# A nanobody against a dynein heavy chain linker domain-containing protein

The starting nanobody (VHH) lay across a mostly helical surface of its target, a dynein heavy chain linker domain-containing protein from Opisthokonta. All structures and binding outcomes here were predicted by computer, and none was measured.

Target sequence: MAMKLSPYYKQFEEDALAWEDKLNRINALFDVWIDVQRRWVYLEGIFTGSADIKHLLPIETSRFQGVSTEFLGLMKRVAKSPLVIDVLNIPNSQRQLERLADLLGKIQKALGEYLERERSSFPRQVIFEWPALYFVNVV

Starting nanobody: EVQLVESGGGLVQAGGSLGLSCSASGLILKIYTTGWYRQAPGKQREFVARINSRGSTGYADTVKGRFTISRDNAKNTVYLQMNSLKPEDTAVYYCSSLTLFDERYWGQGTLVTVSS

Backbone model:
Amino acid sequence: MAMKLSPYYKQFEEDALAWEDKLNRINALFDVWIDVQRRWVYLEGIFTGSADIKHLLPIETSRFQGVSTEFLGLMKRVAKSPLVIDVLNIPNSQRQLERLADLLGKIQKALGEYLERERSSFPRQVIFEWPALYFVNVV
Amino acid sequence: EVQLVESGGGLVQAGGSLGLSCSASGLILKIYTTGWYRQAPGKQREFVARINSRGSTGYADTVKGRFTISRDNAKNTVYLQMNSLKPEDTAVYYCSSLTLFDERYWGQGTLVTVSS
């Protein structure tokens, strides 16, 4: 109780609230970053591993290349100064990552429609081996 | 690279029937929502019919019961069967496909003329 009434307690409380805000912003940023990175790695493996998908889904391939350019650019900036606090100083990084997550979701949806078309040729084996197909039809 | 090509337009008498087709290259129509729009001279382009990736269809009130949209995925082609045609159905008919990124592609159009 006495510490709440002293100049040191007031300064400590202000510092603690400022750090709590920074930690909350860091957590929010990394939540969206991890979602983007997981989706990006998954789709990168598919687009790199299949020449047919690039031909069959040229619109989505072009959009994925744009996402890759932006995400790799962000990763290079973080690699130059990977201190956690410095990530908060990258302007609009959370908004950029949220937009990339939305784009990746749309690309994933198109891939799911393509795979559902292919599923008519390999019905039960494809469904059982590709449980992520249920995610592609969300939203 | 993306191209939508309409065909099947022509002159037909009122009460008659006409089938339009829309072939696509550079995109797979099953992935997107594809449909038909029309524009009479001096008027705004208006919605006619659409078919989505799951095959669900929608129609403008002015054509319900007379027009049927369908898709052949193997031919990458969308069709519009027009029955009980009226002079007010006279227009240039456009095929259109809406991507998942809200980009709309258009064909060049095919003229349908319904004489009385």
């Amino acid at each position: 109780m006495a510490m709440k009434l002293s100049p040191y307690y007031k300064q400590f409380e202000e510092d603690a609230l400022a750090w709590e805000d920074k930690l909350n912003r860091i957590n929010a940023l990394f939540d969206v970053w991890i979602d983007v990175q997981r989706r990006w790695v998954y789709l990168e493996g598919i687009f790199t591993g299949s020449a047919d998908i690039k031909h069959l889904l040229p619109i989505e391939t072009s959009r994925f290349q744009g996402v890759s350019t932006e995400f790799l650019g962000l990763m290079k900036r973080v690699a130059k100064s990977p201190l956690v606090i410095d990530v908060l100083n990258i302007p609009n990084s959370q908004r950029q990552l949220e937009r990339l997550a939305d784009l990746l979701g749309k690309i994933q949806k198109a891939l799911g429609e393509y795979l559902e078309r292919e599923r008519s040729s390999f019905p039960r084996q494809v469904i059982f081996e590709w449980p992520a197909l249920y995610f592609v039809n969300v939203v | 690279e993306v191209q939508l090509v309409e065909s099947g337009g022509g002159l037909v008498q009122a009460g008659g029937s006409l089938g339009l087709s829309c072939s696509a290259s550079g995109l797979i129509l099953k992935i997107y929502t594809t449909g038909w729009y029309r524009q009479a001279p001096g008027k705004q382009r208006e919605f006619v019919a659409r078919i989505n990736s799951r095959g669900s269809t929608g129609y403008a009130d002015t054509v319900k019961g007379r027009f049927t949209i369908s898709r052949d995925n193997a031919k990458n082609t969308v069709y519009l069967q027009m029955n009980s045609l009226k002079p007010e159905d006279t227009a240039v008919y456009y095929c259109s496909s809406l991507t998942l990124f809200d980009e709309r592609y258009w064909g060049q159009g095919t003229l349908v003329t319904v004489s009385s």

Numbering runs sequentially along each chain, without an antibody scheme. In CDR3, F101 nestled among target I59, E60, R63, L103, K106 and I107, while nanobody E103 formed a salt bridge with target R63. Nanobody V2, L27, Y32 and Y105 gathered around target I59. Nanobody I31 and L100 rested against target A110, and K30 paired with target E113.

## CDR1 and CDR2 beside the target's E113 helix

The first variant was I31K/R54L. In CDR1, I31 had leaned on target A110, whereas R54 in CDR2 had no regular partner. The result was expected to be a much weaker binder than the start. It could not be placed reliably, so its contacts were unknown, but putting a charged lysine at a nonpolar contact may have been costly.

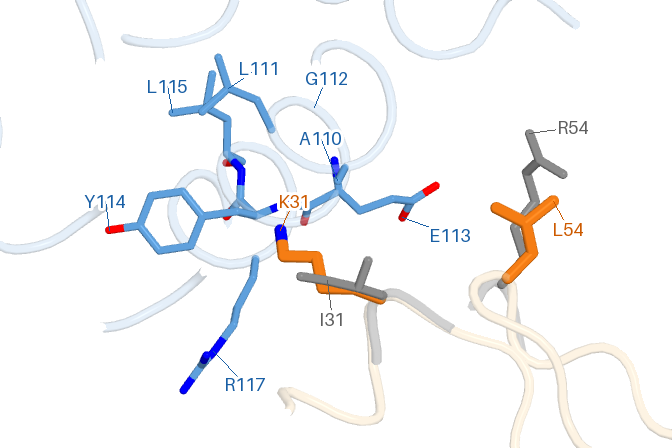
I31K/R54L overlaid on the earlier pose near target A110, E113 and Y114, with old side chains gray, new ones orange and target residues blue. These views use one predicted model apiece and draw its polar contacts as dashes; the text counts only contacts that most of the models share.

K30F/S53Y replaced the CDR1 lysine paired with target E113 and a CDR2 serine that had no consistent contact. A weaker binder than the start was predicted, with an uncertain placement. Phenylalanine cannot form a salt bridge, which offered one explanation, though the bulky tyrosine could also have contributed.

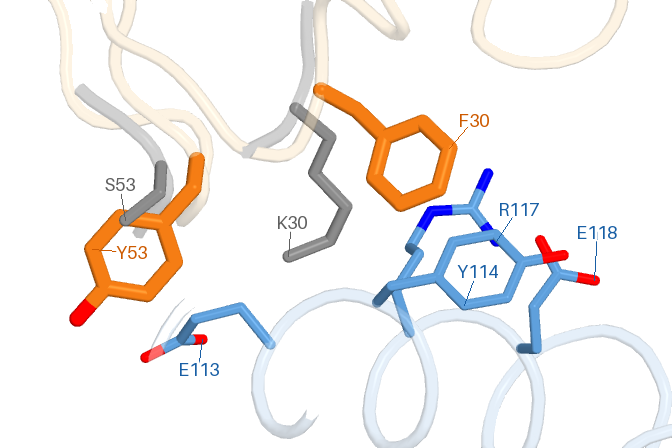
K30F/S53Y beside target E113, Y114, R117 and E118.

## CDR3 and its CDR1 neighbours

Y32H/F101I changed two aromatics. Y32 had touched target I59 and hydrogen-bonded to target E60, and F101 had occupied the pocket between target I59 and I107. This variant was expected to be a far weaker binder, and no dependable pose emerged. The shorter histidine perhaps fell short of E60, and isoleucine may have filled the pocket poorly.

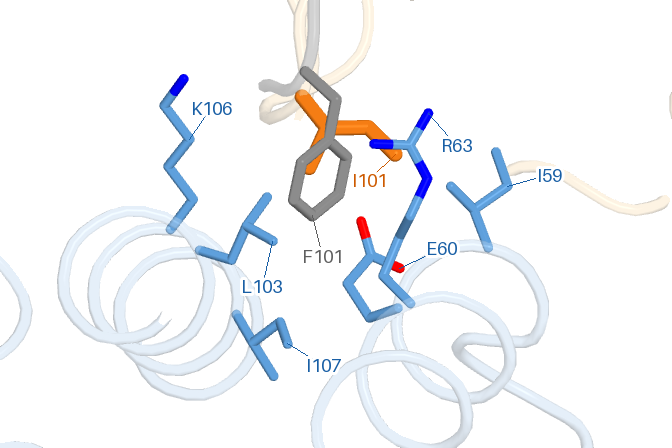
F101I overlaid on the earlier pose among target I59, R63, L103 and I107.

F101K/Y105E put charges in CDR3, in place of the pocket phenylalanine and a tyrosine lying against target I59. The prediction was again for a much weaker binder than the start, without a trustworthy pose. Lysine would probably be uncomfortable among nonpolar side chains and near target R63 and K106, while glutamate offers little to an isoleucine.

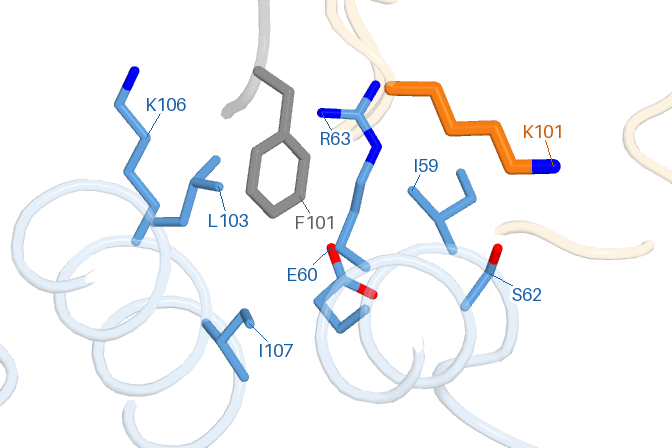
F101K overlaid on the earlier pose near target I59, R63, L103 and K106.

In G26F/L100F, the CDR1 glycine had only grazed target P58, and the CDR3 leucine had rested on target A110. The pair was expected to make a stronger binder, and it became the best design so far.

F26 still only grazed P58, but F100 spread across target K109, A110 and E113. Nanobody I31 traded target A110 for Y114, K30 gained a salt bridge with target E118, and S53 a hydrogen bond to target E113. A broad ring can cover both an alanine and the carbon stems of charged neighbours, making F100 a plausible contributor, although neither change was tested alone.

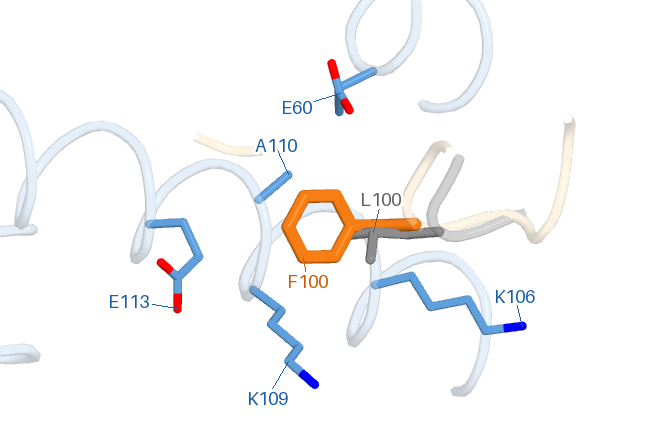
L100F beside target K109, A110 and E113.

F26H/D102Y was built on that design and altered two peripheral residues, F26 near target P58 and CDR3's D102 near target K106. It was expected to be a much weaker binder. Both replacements remained marginal contacts, and nanobody R54 even lost its close approach to the like-charged target R117. The contacts did not explain this outcome.

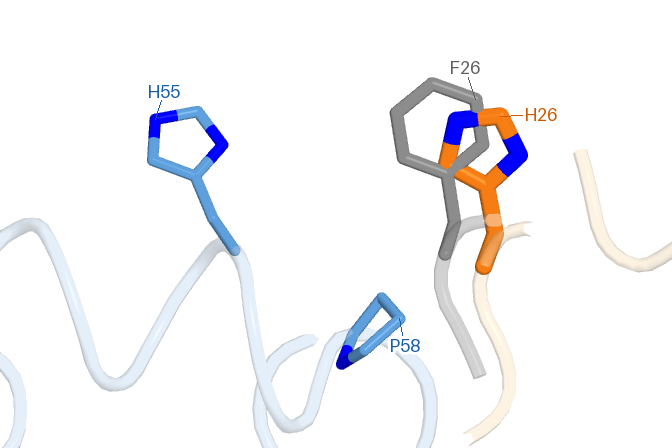
F26H near target H55 and P58.

Y32S/Y105L exchanged the tyrosine bonded to target E60 and the one against target I59 for smaller residues. Compared with the best design so far, a far weaker binder was predicted, and its position was unresolved. Serine keeps a hydroxyl but probably could not reach E60, and the leucine's share of the effect was unknown.

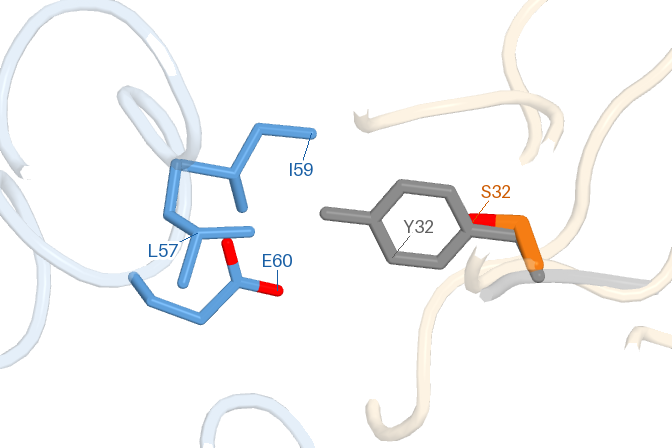
Y32S overlaid on the earlier pose near target L57, I59 and E60.

## The contacts around target Y114, R117 and I59

Next came I28L/R54D. In CDR1, I28 had touched target L56 and Y114. R54 by now formed a salt bridge with target E113, but also sat near the positive target R117. This variant was expected to be a stronger binder and took over as the best design so far.

L28 kept only the Y114 contact, D54 just brushed R117, and nanobody L27 loosened from target I59. Relief of repulsion from R117 may have outweighed the lost salt bridge, though leucine's different shape could also have helped.

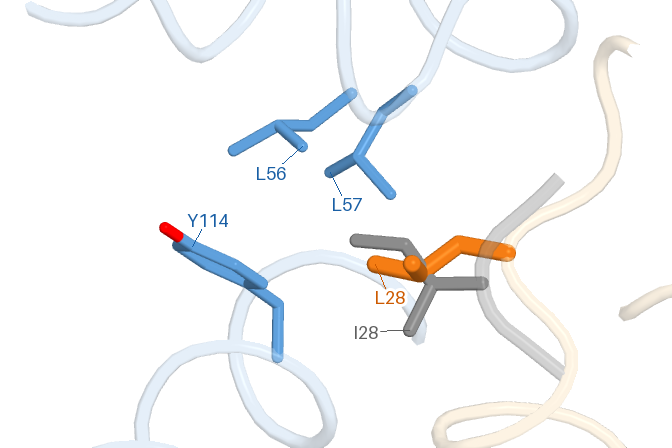
I28L among target L56, L57 and Y114.

L27M/T33S followed, both in CDR1. L27 had been left skimming target I59, and T33 had no lasting contact. The model pointed to a stronger binder, so both changes were carried forward.

M27 settled against I59, while S33 still had no regular partner. Nanobody T99 also met target I59, Y32 pressed against target E60, and S53 against target E113. Methionine's long, flexible side chain may have closed a gap, or the smaller serine may have let the loops settle.

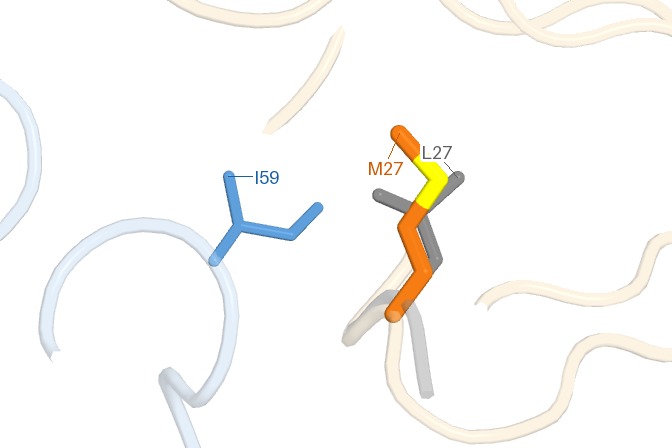
L27M beside target I59.

## The aromatic contacts and the CDR2 edge

F26G/F100L restored two starting residues. F26 had been at the fringe of target P58 and I59, and F100 had covered target K109, A110 and E113. Against the best design so far, this was expected to be a much weaker binder.

G26 stayed at the fringe, while L100 touched target K106 and made a backbone hydrogen bond to it. Nanobody I31 regained target A110, but S53 lost its hold on target E113, and Y32 lay less closely against target E60. This suggested that the ring at 100 helped seat the other loops, although position 26 had again changed with it.

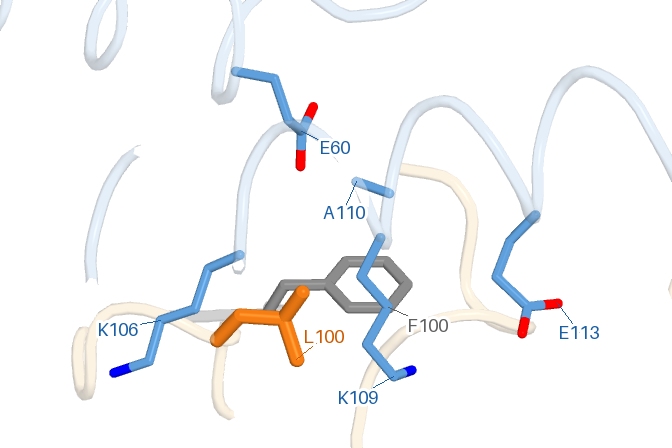
F100L near target K106, K109, A110 and E113.

I31L/F101L kept both positions hydrophobic. I31 had been lying against target E113 and Y114, and F101 in its pocket. The expectation was a far weaker binder, and no reliable placement was found. Hydrophobicity alone apparently did not suffice, so shape probably mattered at one or both sites.

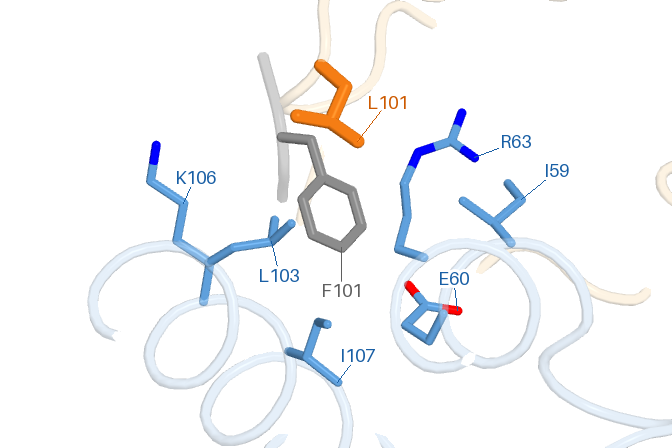
F101L among target I59, E60, R63, L103, K106 and I107.

Y32V/S53D replaced two hydrogen-bonding residues. Y32 had bonded to target E60, and S53 to target E113, with an additional backbone bond to target R117. The variant came out as a much weaker predicted binder whose pose was uncertain. Valine has no hydroxyl to offer E60, and aspartate would likely repel E113.

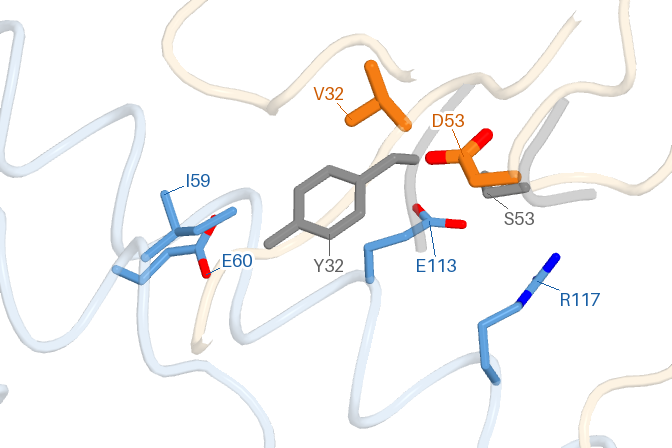
Y32V/S53D overlaid on the earlier pose near target I59, E60, E113 and R117.

L28V/Y32R altered the leucine against target Y114 and the tyrosine at target E60. It too was expected to be a much weaker binder, and it could not be positioned with confidence. Arginine can pair with glutamate in principle, but may have lacked the ring's fit, and the shorter valine may have missed Y114.

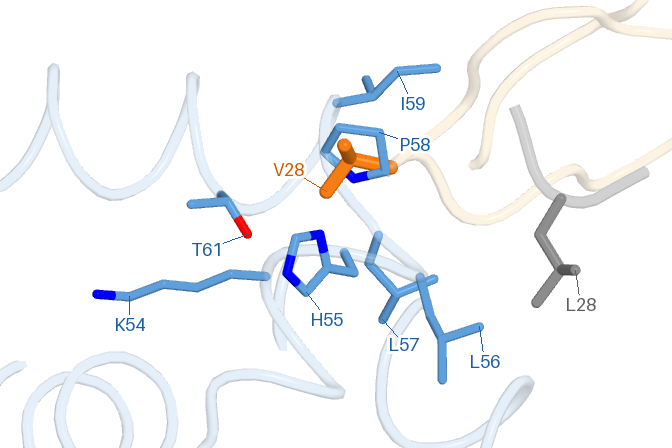
L28V overlaid on the earlier pose near target L56, L57 and I59.

F100Y/F101D changed both CDR3 rings, the one over target A110 and the one in the pocket. A far weaker binder was expected.

The nanobody moved, with Y100 hydrogen-bonding to target E60 and touching target L103 and K106. D101 touched L103 and formed a salt bridge with target R63, but lacked phenylalanine's contacts with target I59 and I107. Nanobody K30 switched from target E118 to E113, and I31 left target Y114. The new polar bonds seemingly could not make up for the lost nonpolar fit.

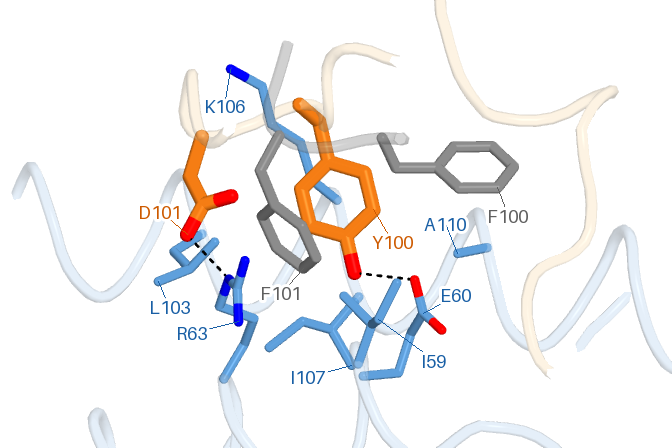
F100Y/F101D among target E60, R63, L103 and K106.

K30F/S53Y was then tried on the best design so far. Here K30 lay along target R117 and paired with target E118, while S53 bonded to target E113 and, through the backbone, to R117. The variant was expected to be a weaker binder.

In a shifted pose, F30 touched target R117 and F122, Y53 touched target K109 and E113, and both made backbone bonds to R117. However, the E118 salt bridge and E113 hydrogen bond were gone, and nanobody R71 came near the like-charged R117. These costs probably exceeded the benefit of added aromatic contact.

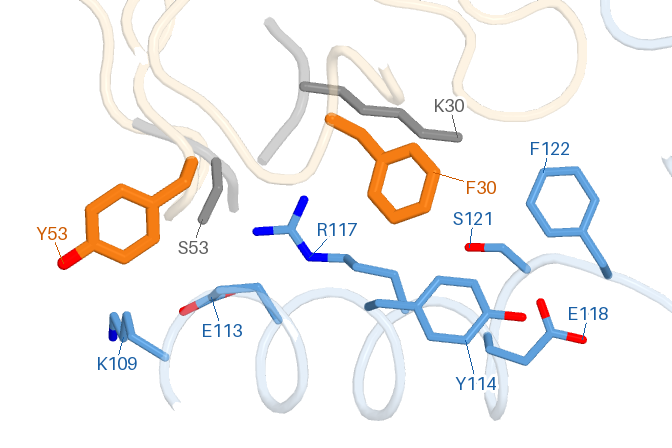
K30F/S53Y beside target K109, E113, R117, E118 and F122.

Y32R/D54W replaced the tyrosine bonded to target E60 and an aspartate at the margins of target E113 and R117. The forecast was a much weaker binder, with no dependable pose. Losing the tyrosine was a likely cause, as in the other variants at position 32, though tryptophan might also have crowded the edge.

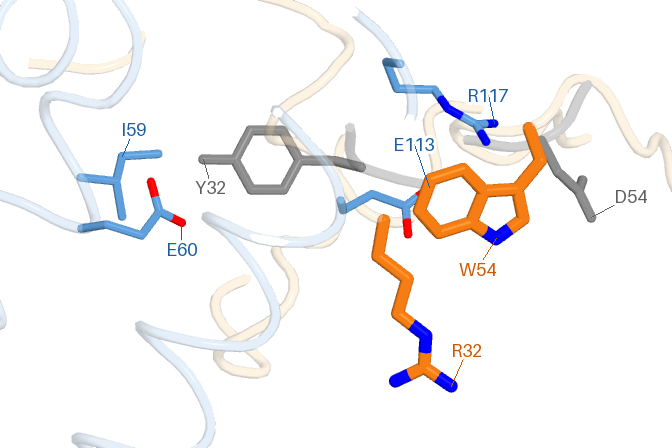
Y32R/D54W overlaid on the earlier pose near target I59, E60, E113 and R117.

## The whole interface

The best design overall was the one produced by L27M/T33S, carrying G26F/L27M/I28L/T33S/R54D/L100F relative to the start. It had a confidently modelled interface and was expected to be a much stronger binder than the starting nanobody.

Final nanobody: EVQLVESGGGLVQAGGSLGLSCSASFMLLKIYSTGWYRQAPGKQREFVARINSDGSTGYADTVKGRFTISRDNAKNTVYLQMNSLKPEDTAVYYCSSLTFFDERYWGQGTLVTVSS

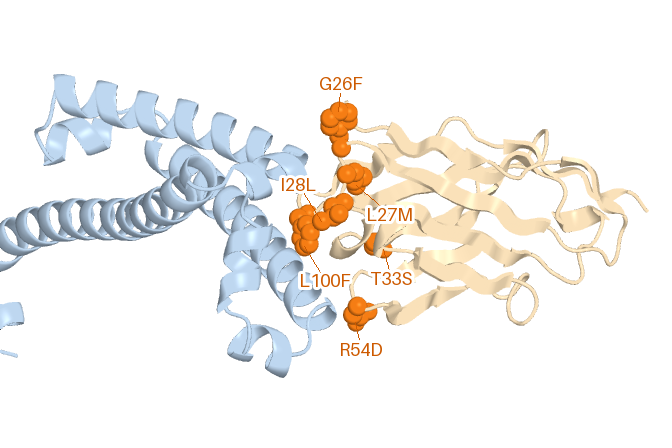
The final complex, with the target pale blue, the nanobody pale orange and side chains that differ from the start shown as orange spheres.

Every variant paired two changes, so preferences at single positions remained inferences. The predictions favored phenylalanine at nanobody 101, in the pocket lined by target I59, L103 and I107, and another at 100, over target K109, A110 and E113. They also favored hydrophobic M27 against target I59, and L28 and I31 against target Y114.

Around that core, the preferred designs kept Y32 bonded to target E60, a small neutral S53 bonded to target E113, and salt bridges from K30 to target E118 and from nanobody E103 to target R63. Aspartate at 54 and phenylalanine at 26 were part of the best design despite making little contact.

The predictions argued against aliphatic or charged residues at 101, replacing Y32, and trading the polar contacts at 30 and 53 for bulky rings. More tentatively, they disfavored a positive charge at nanobody 54, next to target R117.